# Reading a nanobody interface with a Ferrimonas polyhydroxyalkanoic acid system protein

The target is a small polyhydroxyalkanoic acid system protein from Ferrimonas. Its site combines helices and a loop bearing hydrophobic side chains with neighbouring arginine-rich strands.

Target sequence: MASIYIERLHQLEPQQLQTMVRDVAENLEQEYQLRFKFDGDDIQFRRSGARGELRALSDKVIISMELSMLFRPLAGSIHRAIEQRLDQLLD

Starting nanobody: QLQLVESGGGLVQAGGSMRLSCAASGSVSQAFMGWHRQAPGKQRELVAAIFSRFTGYDDSVKGRFTISRDNTKNTVYLQMNSLKVEDTAVYYCAREDENDDDKLYWGQGTQVTVSS

The two are predicted to dock like this:
């Protein structure tokens, strides 16, 4: 069960989507110390205490993350921060 | 080896305030850090956590406790306001293990006693 799940519709062209996805990945790496790796059009994230993925579909983006039990109190604030970033980039 | 040393505990009347400190032998700026507490006869429970600029709290302390840190001193703080007798416990500082998702390093603990 994912600690954080975010889904957002978008109308980006493929190249715009790729640029947005890279921006999100770099932000997550800088802000959360999450190492990222592309898996096709998707991204896998990982660090001690957290892992997740960004799925880049033609009409939506899905971010899901699993936090260890010890760090779950942070889920709400992390969720809001990622939502705000996505909304800025998709606006 | 990482060392965590808590201080600042003691006796305080209900309604009062107290600040705990946790001095770390290494950087706290990019680590998941937390405060836990263990009341007599109860299991140790998470009270607050901090990572980067993000914080989280157990519902029982939300609005009354604030976790913060000073990266230049490698120190994490727990400011406790509006203390209740139920907050009486040994408070432990904890830090994530960068190599093991489920392992925490613990300090020795500091006693907080809230009298009515």

All structures and binding outcomes here come from computation, with nothing measured. Numbering is sequential along each chain, without an antibody scheme. Substitutions are always in the binder, and each design is compared with its parent sequence, the best so far.

## 1. Q30G+E96D

Predicted binding is essentially unchanged. In CDR1, glycine gives up the packing against target Q33. In CDR3, the shorter aspartate keeps the salt bridge to target R47 but no longer rests on F71. The parent sequence stays.

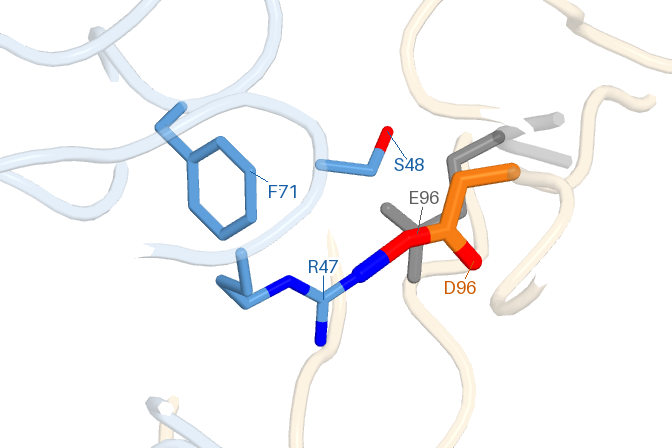
E96D beside target R47, S48 and F71, with the old side chain gray, the new one orange and target residues blue. Only one of the repeated predictions is pictured each time, with dashes for its possible hydrogen bonds; the text goes by what most predictions agree on, which may be fewer bonds.

## 2. Q30Y+E98D

This pair comes out ahead in the prediction and becomes the parent sequence. Tyrosine lies against target Q33 as glutamine did, while either acid at CDR3 position 98 only grazes target S48. Binder F51 gains packing on target F71 and L74, and binder F32 leaves target R47. Better hydrophobic packing may be the reason, but neither substitution is isolated here.

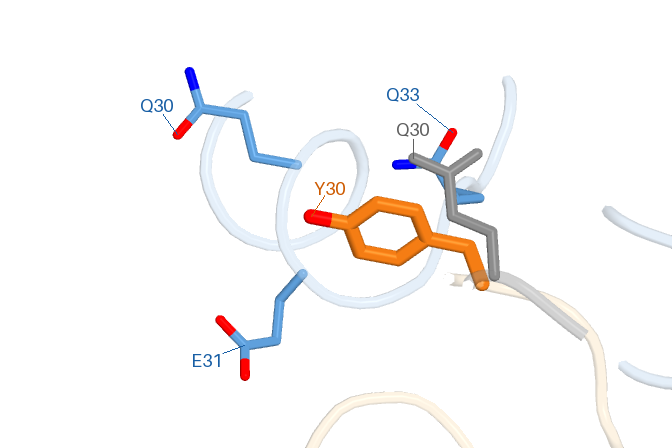
Q30Y near target Q30, E31 and Q33.

## 3. N99D

The design scores level with the parent sequence and is not kept. This CDR3 asparagine has no stable target contact, and aspartate only brushes target S48, so the new charge apparently finds no partner.

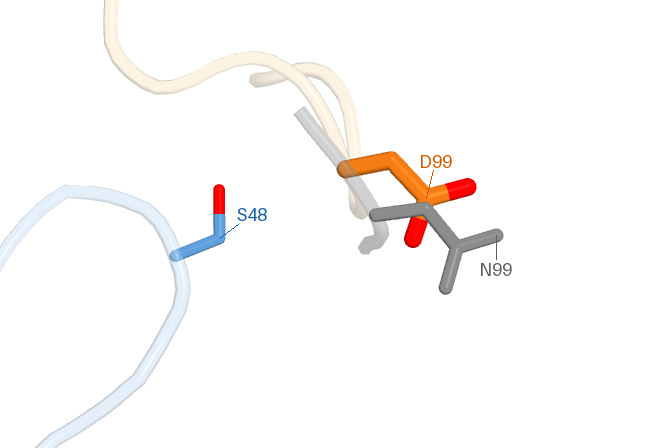
N99D beside target S48.

## 4. R53K+E96W

Predicted affinity is lower, and the pair is dropped. In the parent sequence, CDR2 residue R53 forms a salt bridge with target E31, and binder E96 forms one with target R47. Lysine keeps its charge with less reach, while tryptophan replaces charge with bulk. The variant cannot be placed reliably, so the cause remains open.

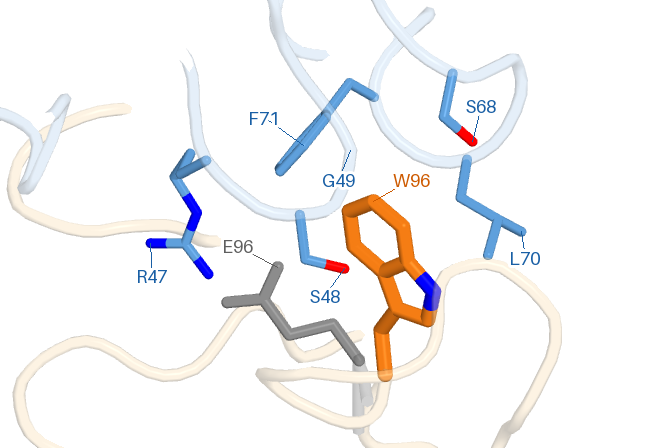
E96W among target R47, S48, G49, L70 and F71.

## 5. S52R+F54V

This CDR2 pair scores far below the parent sequence, with no dependable model of the complex. Binder S52 had hydrogen-bonded to the backbone of target E31, and F54 had nestled among target Y32, L74, S77, I78 and A81. Valine probably underfills that patch, though the long arginine could also interfere.

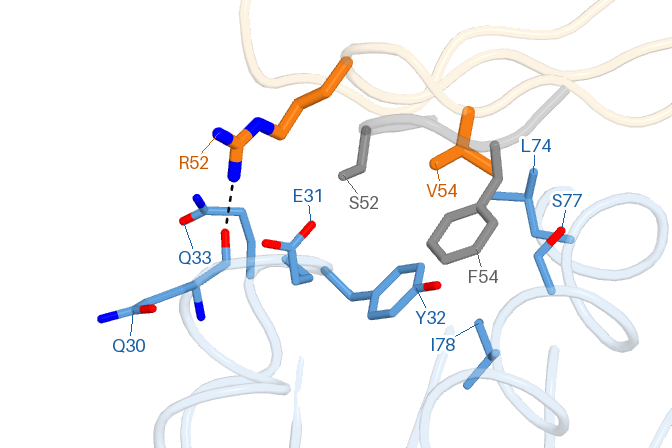
S52R+F54V with target E31, Y32, L74, S77 and I78.

## 6. F54W

Predicted binding is sharply reduced by this substitution alone. No trustworthy bound arrangement emerges, so the new contacts are unknown. Tryptophan is aromatic too, which suggests that the helical patch occupied by phenylalanine selects for size and shape.

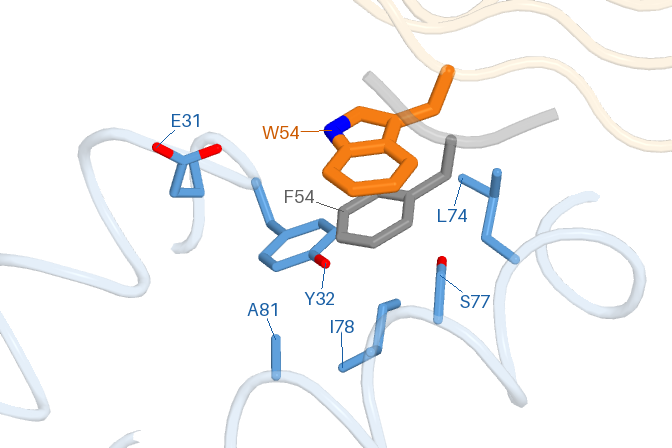
F54W with target Y32, L74, S77, I78 and A81.

## 7. E96L

Predicted affinity is higher, and E96L is carried forward. The salt bridge to target R47 gives way to leucine packing on target F71. Binder F32 regains target R47 but loses L70, and binder F51 loses target F71 and L74. Burying a charge costs hydration, so a modest hydrophobic side chain may suit this spot beside an aromatic ring better than an acid does.

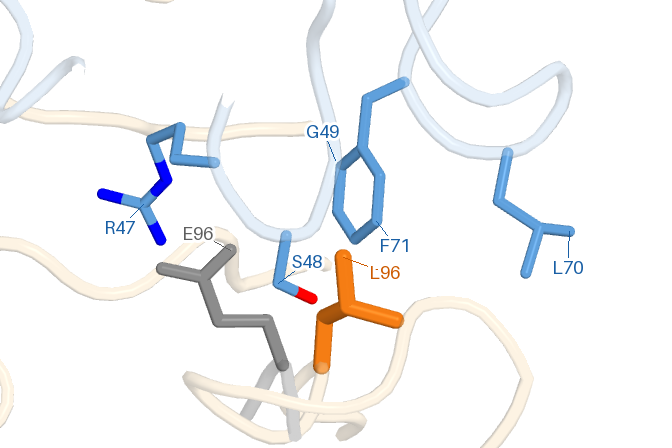
E96L among target R47, S48, G49, L70 and F71.

## 8. N99D

On the new parent sequence, N99D again makes no real difference to predicted binding. Both side chains merely skim target S48, and asparagine stays.

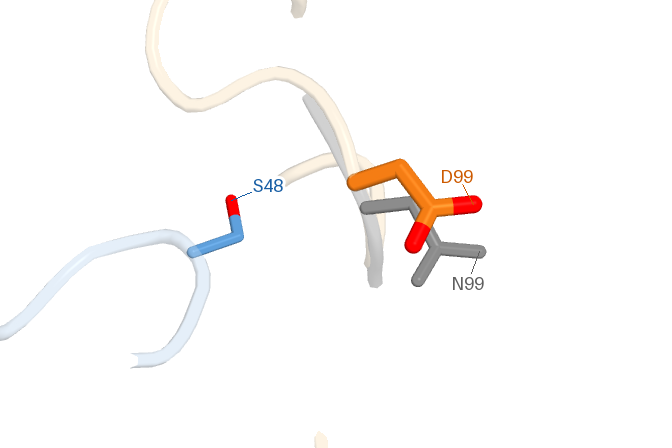
N99D next to target S48.

## 9. N99Y

Tyrosine also ties in the prediction and is set aside. Despite its size, it hardly reaches target S48, suggesting that this side chain has room to spare and contributes little.

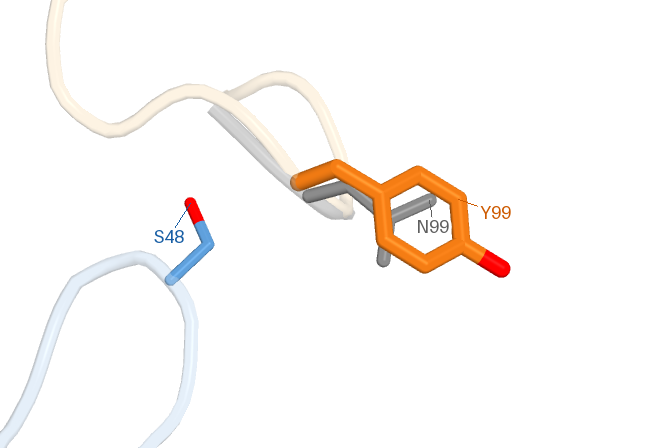
N99Y next to target S48.

## 10. Y30W+F32A

These CDR1 substitutions score above the parent sequence, and both are adopted. Tryptophan preserves the packing on target Q33 and the main-chain hydrogen bond to target R47. Binder F32 had touched target R47, S48, G49, F71 and L74, whereas alanine meets L70 and F71.

The neighbours rearrange: binder A49 shifts from target L74 to L70, binder F51 gains target F71, and binder F54 gains target L74. Binder D101 loses its hydrogen bonds to target S48 and G49. Removing the ring may let the hydrophobic surfaces settle together, although the pair does not separate the two effects.

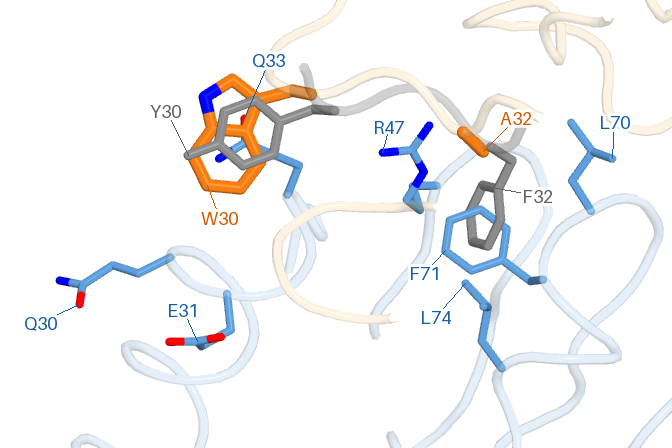
Y30W+F32A with target Q33, R47, L70, F71 and L74.

## 11. W30Q

Predicted binding is improved, so glutamine returns to the parent sequence. In place of tryptophan's packing on target Q33 and its bond to R47, glutamine hydrogen-bonds to Q33 through both backbone and side chain. Binder F51 trades target R47 for Q33, and binder D102 gains hydrogen bonds to target S48 and G49. A polar partner seems to suit Q33 in this background.

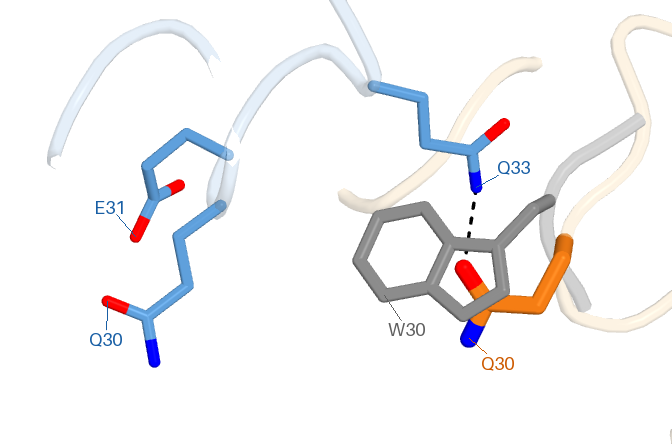
W30Q near target Q30, E31 and Q33.

## 12. Q30G+F51L

The design falls far behind in the prediction. Glycine loses the hydrogen bonds to target Q33. Leucine in CDR2 keeps target F71 and reaches L74 but gives up Y32 and Q33, while binder D102 loses its bonds to target S48 and G49. Glycine was tolerated in design 1, which points toward F51L, though the background differed.

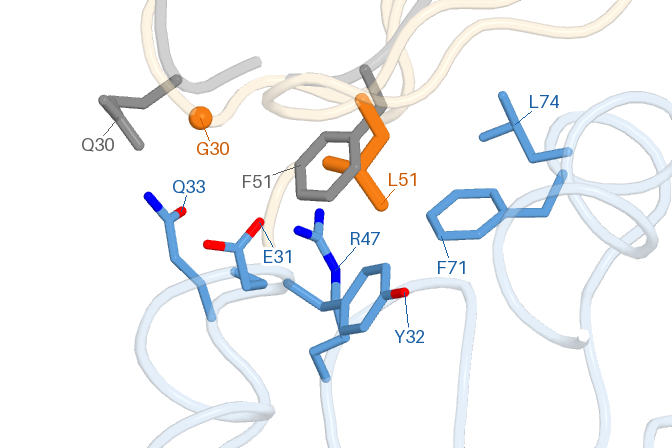
Q30G+F51L with target Y32, Q33, R47, F71 and L74.

## 13. D97S+K103Y

Predicted affinity rises, and this CDR3 pair joins the parent sequence. Serine loses the bond from the D97 backbone to target S48, while position 103 stays only marginally in touch with target S48 and M69. Binder D101 gains a hydrogen bond to S48, but the contacts do not clearly explain the gain.

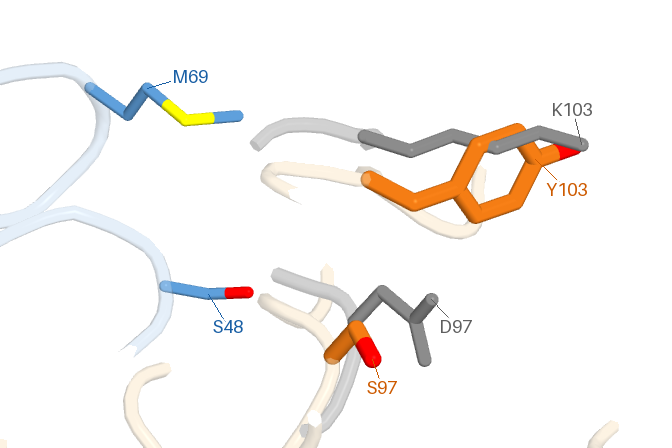
D97S+K103Y near target S48 and M69.

## 14. S29P+F54N

Predicted binding is greatly reduced. CDR1 position 29 makes no lasting contact as either residue. Asparagine at 54 touches and hydrogen-bonds to target S77 but abandons Y32, L74, I78 and A81. A polar bond probably cannot repay that lost burial, although proline may also distort its loop.

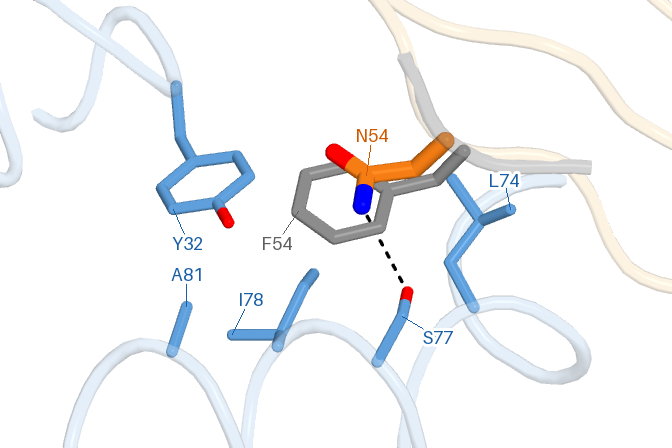
F54N with target Y32, L74, S77, I78 and A81.

## 15. A49F+N99Y

This pair lands far below the parent sequence in the prediction. In CDR2, alanine sat against target L70, whereas phenylalanine meets P73 and L74. Binder L46 loses target P73, binder F54 loses target A81, and binder D100 loses its salt bridge to target R35. Crowding at 49 is plausible, since N99Y was neutral earlier. However, N99 now has a backbone-to-backbone bond with target S48 that the variant lacks, so both could matter.

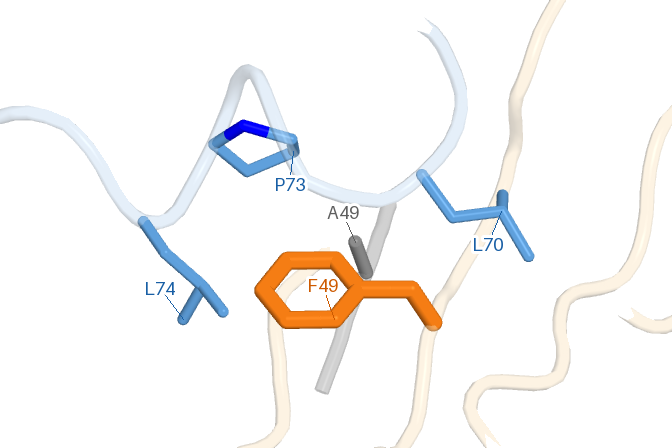
A49F beside target L70, P73 and L74.

## 16. D98E

Predicted affinity holds steady, and D98 stays. Either residue bonds to target R35 through its own backbone, which may be why side-chain length matters little.

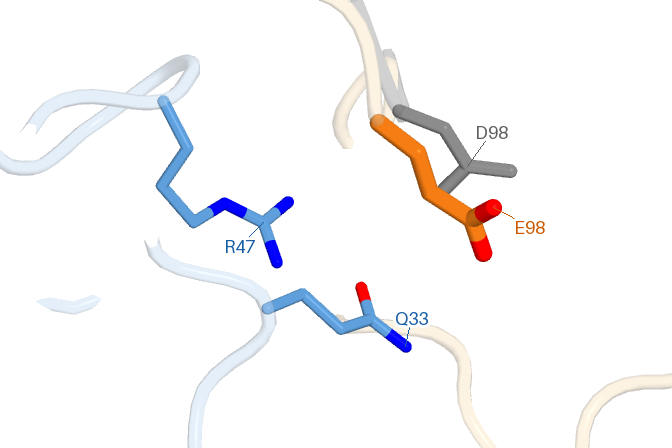
D98E with target Q33 and R47.

## 17. L96F+D101G

The prediction puts this design far behind. Phenylalanine adds target G49 and L70 to leucine's contacts with S48, M69 and F71, while glycine removes a side-chain hydrogen bond to S48. Binder D98 loses its backbone bond to target R35, and binder N99 and D102 lose backbone bonding to S48. Extra bulk, extra flexibility or both may unsettle CDR3.

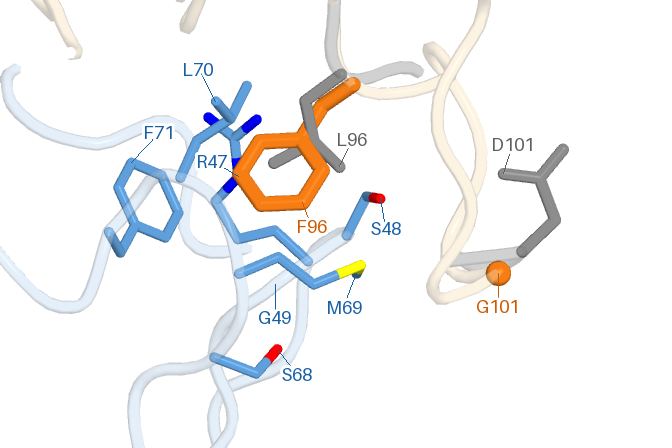
L96F+D101G among target S48, G49, M69, L70 and F71.

## 18. F51T+D102T

Predicted affinity is much lower, and the variant has no reliable placement. Binder F51 had rested on target Y32 and F71. Binder D102 had paired with target R51, hydrogen-bonded to S48 and G49, and touched M69. Threonine supplies neither a ring nor a charge, so either loss could be responsible.

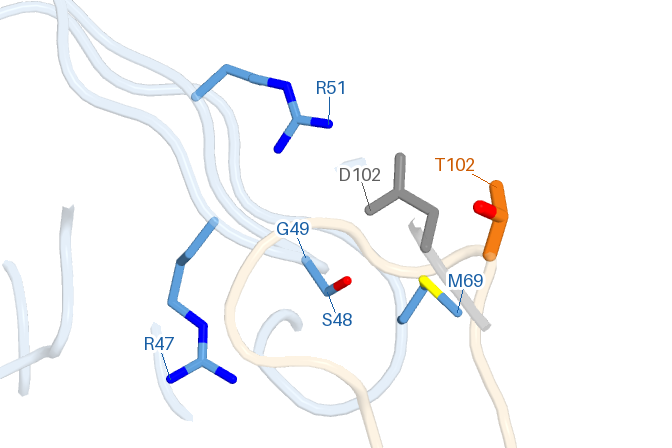
D102T, with the variant laid onto the earlier design's pose, near target R47, S48, G49, R51 and M69.

## What the predictions favor

The best overall is design 13, whose modelled interface is confident and whose predicted binding is far above the start. It carries F32A+E96L+D97S+E98D+K103Y.

Final sequence: QLQLVESGGGLVQAGGSMRLSCAASGSVSQAAMGWHRQAPGKQRELVAAIFSRFTGYDDSVKGRFTISRDNTKNTVYLQMNSLKVEDTAVYYCARLSDNDDDYLYWGQGTQVTVSS

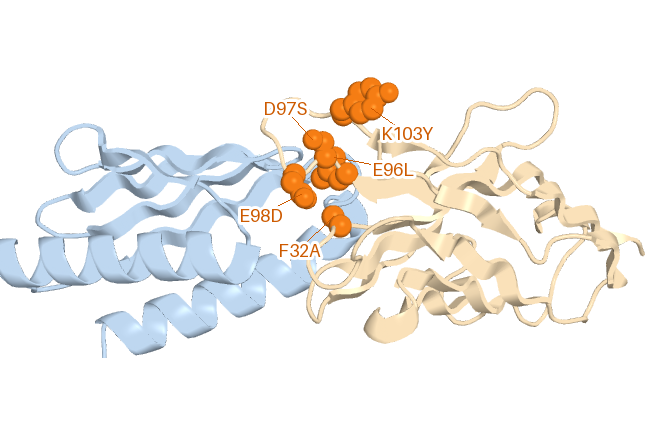
The final complex, with the target pale blue, the binder pale orange and side chains that differ from the start as orange spheres.

The predictions favor a closely fitted hydrophobic core. Binder F54 covers target Y32, L74, S77, I78 and A81, binder F51 spans target Y32 and F71, and leucine at 96 meets target M69 and F71. Alanines at 32 and 49, with binder L46 and L104, surround target L70.

Around that core, the modelled charges are complementary: binder R53 pairs with target E31, binder D100 with target R35 and R46, and binder D102 with target R51. CDR3 also hydrogen-bonds to target S48 and G49. Glutamine is preferred over tryptophan at binder position 30, while 98 and 99 tolerate the single substitutions tried.

The clearest thing to avoid is replacing F54, even with tryptophan. Paired substitutions also argue, less directly, against large aromatics at 49 or 96, smaller residues at 51, and removing the aspartates at 101 or 102.